Q: What is the target?

A: It is a DUF4019 domain-containing protein from Betaproteobacteria.

Q: The target sequence is: MERASGFGYGGAISSTRAPTRNSTGIRRMKRRLLPALLAGCLCANAAHAASTPDTEAADTAARAWLALIDSNDFAASWQQAAALFKASISQQQWLDALHSARSPLGKLQARTLQSTVPARTLPGAPPGDYVVIQYRARFDNRAEAIETVTPQREADGSWRISGYFVN

The starting 64-residue minibinder is: MITLEELMRRAKEQIEKNGWQLLIGDGDINLLFVPPTPKPSPEVADEIMEFFRPEFEEYLRRKQ

Folding the sequences together gives this model.
């Protein structure tokens, strides 16, 4: 029963207004999918993604975490993930998921940062400090893949991974 | 070939059922979510699907 939840906020209805707008359009604040966007970024180059101390730290943490998976240390990737991550999935469930998701891809050949987008809220997650990072990757058995990794800042200031998705 | 709508519908069902994992079992797409709650409400699941819609679109584009 979720009576309250959905509302915790409410608004629901207010909602009513939404009709025409695909308000979503605004939601696309993820802008991050603007690869086609603006070369601008391309020209500047070095800073893909609003490079800031937080996004740099998040990227560093994400790459370190991914290295555990790339070397098949799946257990360590669970152990070093964010508390929210570990509360959401057991270690064994995670290992099984990674065997299904990553083992068929083979070894990593290349990974390049594509975007970083800071966010305070994400669907299904509590409010917090998140950075949604996308990498373009190439594996032995997949010429192009997109990895989405979501570091979360924890109370001690460290960035730890709270989500992972590979397509 | 599966349509975007059907792919997303299947993905939503998996998230609602498992709360943390999505795998499309044809060997070509492996999606892994770790939401903060075990089983999101249908409304939250819809938000998750919309958040990842571009990824589903990219997957289908690569299949063509």
């Amino acid at each position: 029963m979720e009576r309250a939840s959905g509302f915790g906020y409410g608004g629901a209805i207010s909602s009513t207004r939404a009709p025409t707008r695909n308000s979503t359009g605004i939601r696309r604040m993820k802008r991050r999918l603007l690869p086609a966007l603006l070369a601008g970024c391309l020209c500047a180059n070095a800073a893909h993604a609003a490079s800031t101390p937080d996004t740099e730290a998040a990227d560093t943490a994400a790459r370190a975490w991914l290295a555990l998976i790339d070397s098949n240390d799946f257990a360590a990737s669970w152990q070093q993930a964010a508390a929210l991550f570990k509360a959401s999935i057991s270690q064994q469930q995670w290992l099984d998921a990674l065997h299904s998701a990553r083992s068929p891809l083979g070894k990593l050949q290349a990974r390049t940062l594509q975007s970083t987008v800071p966010a305070r809220t994400l669907p299904g997650a509590p409010p917090g400090d998140y950075v949604v990072i996308q990498y373009r990757a190439r594996f032995d058995n997949r010429a192009e893949a997109i990895e989405t990794v979501t570091p979360q800042r924890e109370a001690d200031g460290s960035w730890r991974i709270s989500g992972y998705f590979v397509n | 070939m599966i349509t975007l709508e059907e792919l997303m519908r299947r993905a939503k069902e998996q998230i609602e059922k498992n709360g943390w994992q999505l795998l499309i079992g044809d060997g070509d797409i492996n999606l892994l979510f770790v939401p903060p709650t075990p089983k999101p409400s249908p409304e939250v699941a819809d938000e998750i699907m919309e958040f990842f819609r571009p990824e589903f679109e990219e997957y289908l584009r690569r299949k063509q």

Where is the site?

A: It spans target helices carrying F85, W94, A97 and A101, strands including S162 to N167, and loops bearing L122 to A125 and R142. All structures and binding changes here are computed, not measured. Mutations are in the binder, each made on the best design so far, the parent sequence.

Q: What does N30L+P36Q do?

A: Predicted binding is about unchanged, so the parent sequence stays. In the binder's loops, position 30 moves from target A101 to F165, and Q36 trades packing on target A125 and P126 for a hydrogen bond to the A125 backbone. The binder shifts and loses packing against target W94 and F85, perhaps offsetting the new contacts.

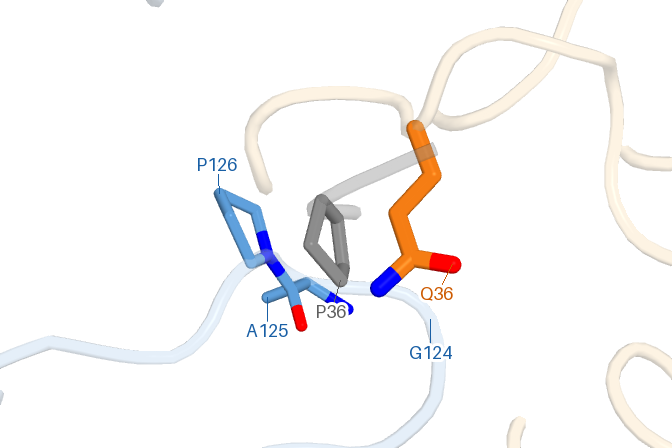
P36Q beside target G124, A125 and P126, with the old side chain gray, the new one orange and target residues blue. Only one of the repeated predictions is pictured each time, with dashes for its possible hydrogen bonds; the discussion ignores those that don't recur across predictions.

Q: And F33M+I48T?

A: This mutant is predicted to impair binding. Binder strand residue F33 grazes target Y164, and I48, in the second helix, rests on target P123. Losing a ring and some hydrophobic bulk may loosen the fit, but the mutant cannot be placed reliably.

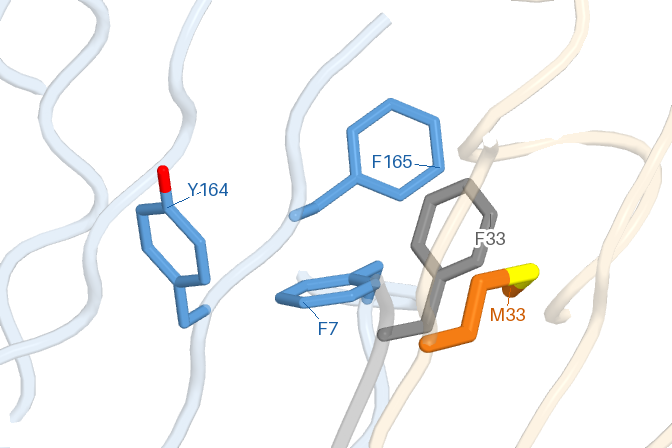
F33M with target Y164 and F165.

Q: What about F33V+R62N?

A: The calculation disfavors it, and its pose is uncertain. Helical R62 hydrogen-bonds to target N167, despite the like charge of target R142 nearby. Asparagine removes that repulsion but may not reach as far; losing the F33 ring could also matter.

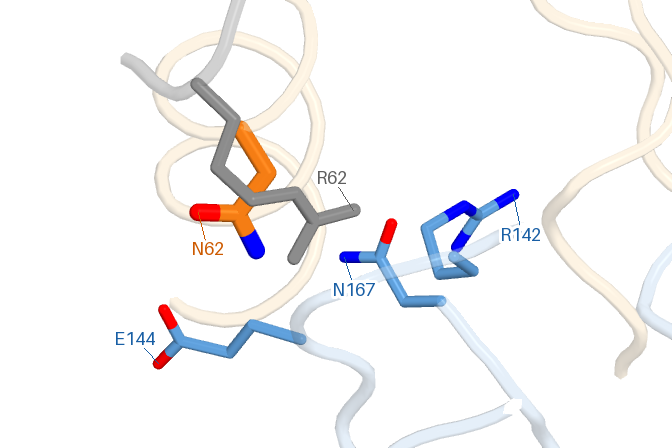
R62N near target R142, E144 and N167.

Q: How does V34G+F51E fare?

A: The modelled interaction gets weaker. Strand residue V34 sits against target F85, and helical F51 against target L122 and P123. No dependable pose emerges, but glycine removes a side chain and glutamate brings charge to a nonpolar patch, so either could hurt.

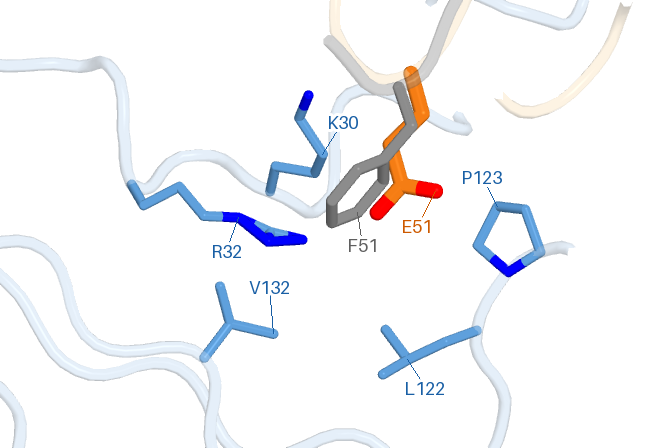
F51E beside target L122, P123 and V132.

Q: And N30P+Y59F?

A: That is a large predicted gain, and it becomes the parent sequence. P30 keeps the contact with target A101, while helical F59 settles against target N167, which tyrosine only brushed. The binder shifts: its L32 forms a backbone hydrogen bond with target V166, and its W20 bonds to target Q93, though some packing elsewhere goes. Proline may stiffen the approach to the strand, and dropping the hydroxyl may allow a closer fit, but neither mutation can be credited alone.

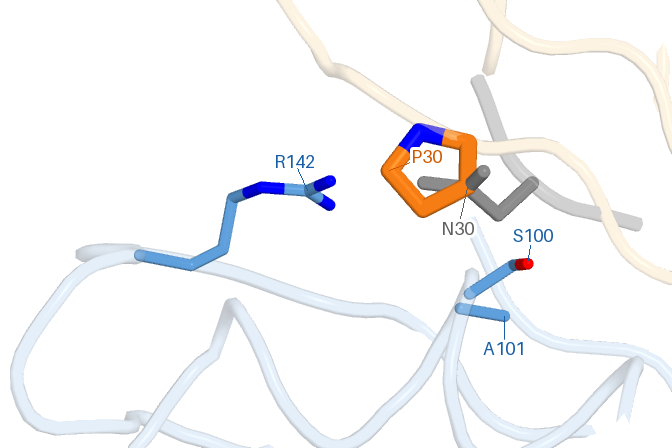
N30P with target S100, A101 and R142.

Q: What does P36Q do by itself?

A: It is predicted to impair binding greatly. P36 now lies against target L122 and S162. A flexible, polar glutamine may sacrifice both that fit and the loop's shape, though there is no reliable pose to confirm it.

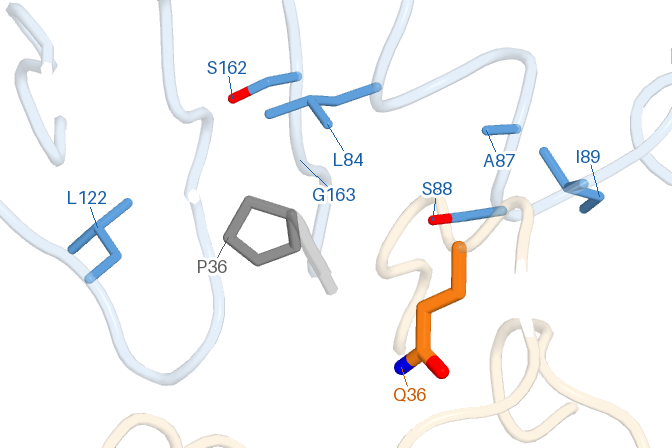
P36Q near target L122, S162 and G163.

Q: And I15F+I48M?

A: The predicted loss is large, with no clear placement. I15, in the binder's first helix, has no steady target contact, and I48 only skims target P123. The contacts do not explain this result.

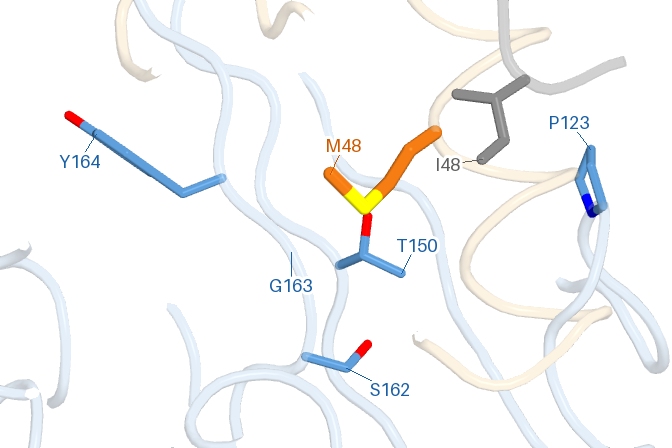
I48M with target P123 and Y164.

Q: What about I2S+P38Y?

A: The calculation strongly disfavors it. Of these loop residues, I2 makes no lasting target contact, while P38 nestles against target L84, A87 and S88. Tyrosine may be too bulky there, but the pose is unresolved and I2S may contribute.

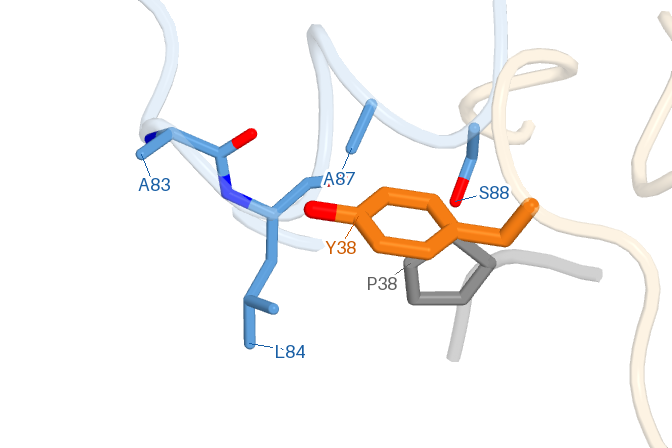
P38Y beside target L84, A87 and S88.

Q: How about I24K+I29A?

A: This pair is predicted to improve binding and is carried forward. Loop position 24 grazes target S100 before and after, while shrinking loop residue 29 mostly removes its contact with target R142. Less hydrophobic bulk beside that charged residue may help, although the contacts offer no firm reason.

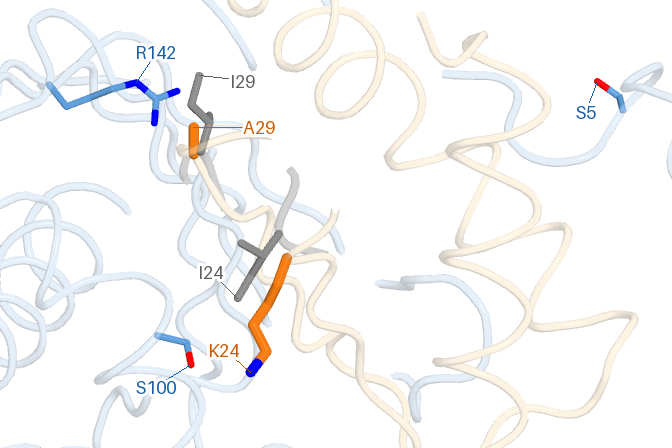
I24K+I29A with target S100 and R142.

Q: And V34K+P38D?

A: The modelled interaction gets much weaker, leaving no trustworthy pose. In the parent sequence, V34 meets target F85, I89 and W94 and pairs its backbone with target Y164. Lysine would put charge into that hydrophobic cluster, and aspartate would do likewise beside target L84 and A87.

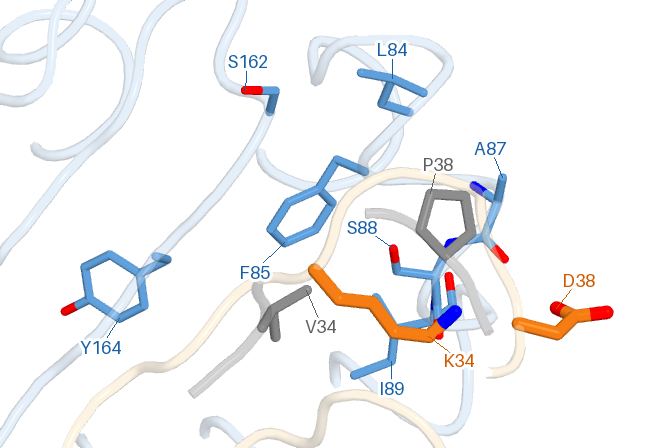
V34K+P38D near target L84, F85, I89 and Y164.

Q: What does P36Q do on this parent sequence?

A: It again gives a large predicted loss. Position 36 leaves target L122 and S162 for G124, and the binder shifts, pulling its L31 off target F165 and its W20 off target Q93. That suggests proline helps hold the wider interface in place.

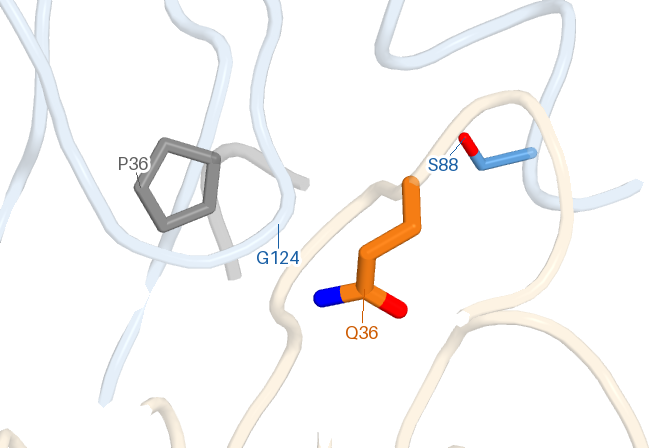
P36Q with target S88 and G124.

Q: And P36Y+F59Y?

A: It is disfavored by the calculation. Y36 keeps target L122, adds G163 and hydrogen-bonds to T150, while Y59 still rests on target N167. Binder F51 loses target V132, however, as binder F52 gains target F165. Either the lost proline or the restored hydroxyl might outweigh the new contacts.

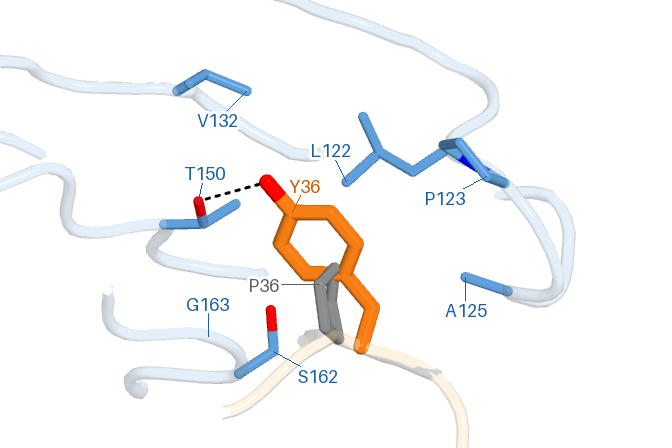
P36Y among target L122, T150, S162 and G163.

Q: What about P30L?

A: The modelled interaction holds roughly level, and the parent sequence stays. Leucine keeps target A101 and adds S100, while binder E55 loses a backbone hydrogen bond with target N167. In this setting, either side chain seems to fit.

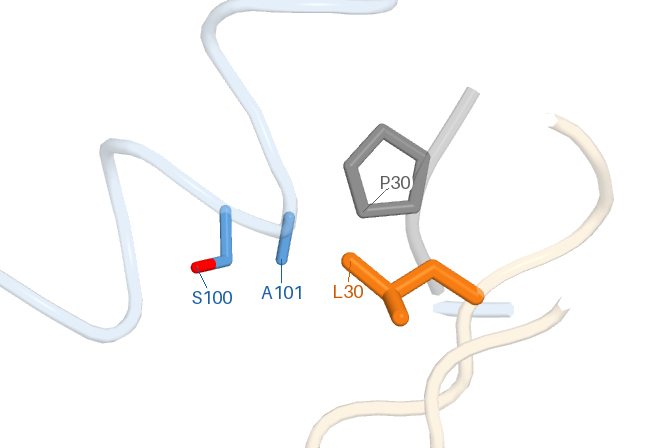
P30L beside target S100 and A101.

Q: How does E47V+F59T fare?

A: It is predicted to impair binding sharply. On the binder's second helix, E47 leans on target P123 and F59 on target N167. Both replacements are shorter and beta-branched, which could cost reach and helix stability, though the mutant's placement is uncertain.

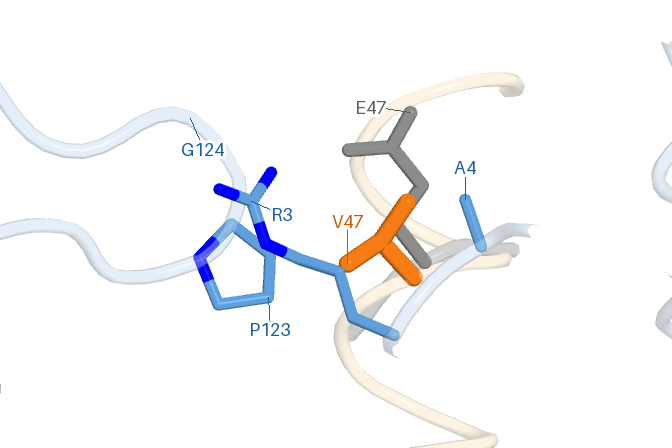
E47V near target P123 and G124.

Q: And G25I?

A: The calculation favors it, making it the parent sequence. Neither residue at this loop position steadily touches the target. Binder P30 gains contact with target S100, and binder E55 loses its backbone bond with target N167. The benefit may be indirect, through loop shape; the contacts do not settle it.

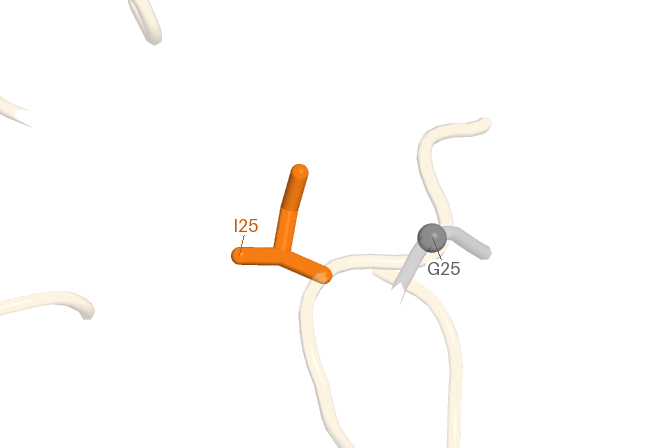
G25I, with no target residue close enough to draw.

Q: What does P30L do now?

A: The modelled interaction becomes far weaker. Position 30 moves from target S100 to F165 and N167, which binder L31 abandons for target W94 and A101, and binder L32 loses target A97. This mutation was neutral before G25I, so its effect appears to depend on the surrounding loop.

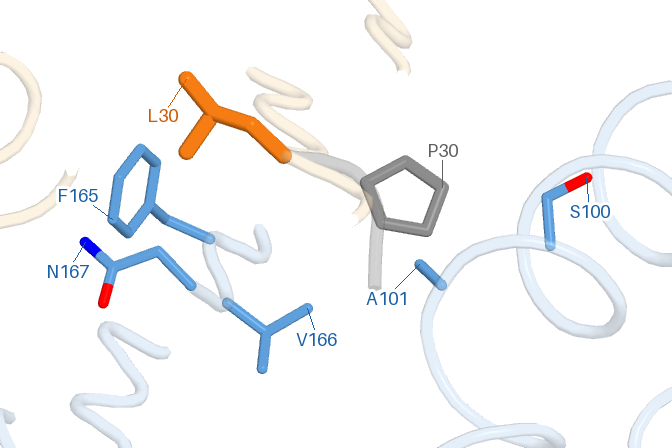
P30L with target S100, A101, F165 and N167.

Q: Which design comes out best?

A: The one carrying I24K+G25I+I29A+N30P+Y59F, a large predicted gain over the start: MITLEELMRRAKEQIEKNGWQLLKIDGDAPLLFVPPTPKPSPEVADEIMEFFRPEFEEFLRRKQ

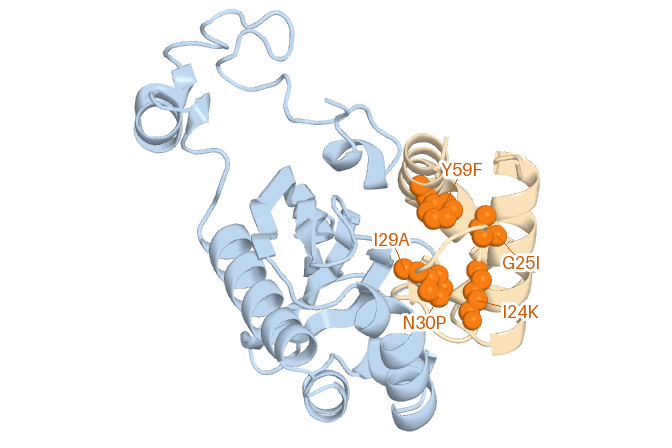
The final complex, target pale blue and binder pale orange, with side chains that differ from the start as orange spheres.

Q: What does this target want from a binder?

A: The predictions favor a hydrophobic strand, with binder L32 and V34 pairing their backbones with target V166 and Y164. Their side chains cover the target's F85 and W94 patch, while binder L31 and F33 meet target F165. Compact prolines at 36 and 38 suit the surfaces around target L122 and L84. On the binder's helix, the favored design has aromatic F51 against target L122 and P123, F59 against target N167, and long polar E55 and R62 supplying hydrogen bonds. In the loop before the strand, the predictions favor K24, I25, a small A29 and P30 together. They disfavor replacing P36 in this pose and, on the evidence of paired mutations only, putting charge at 34, 38 or 51 or shortening the helix's contacting side chains.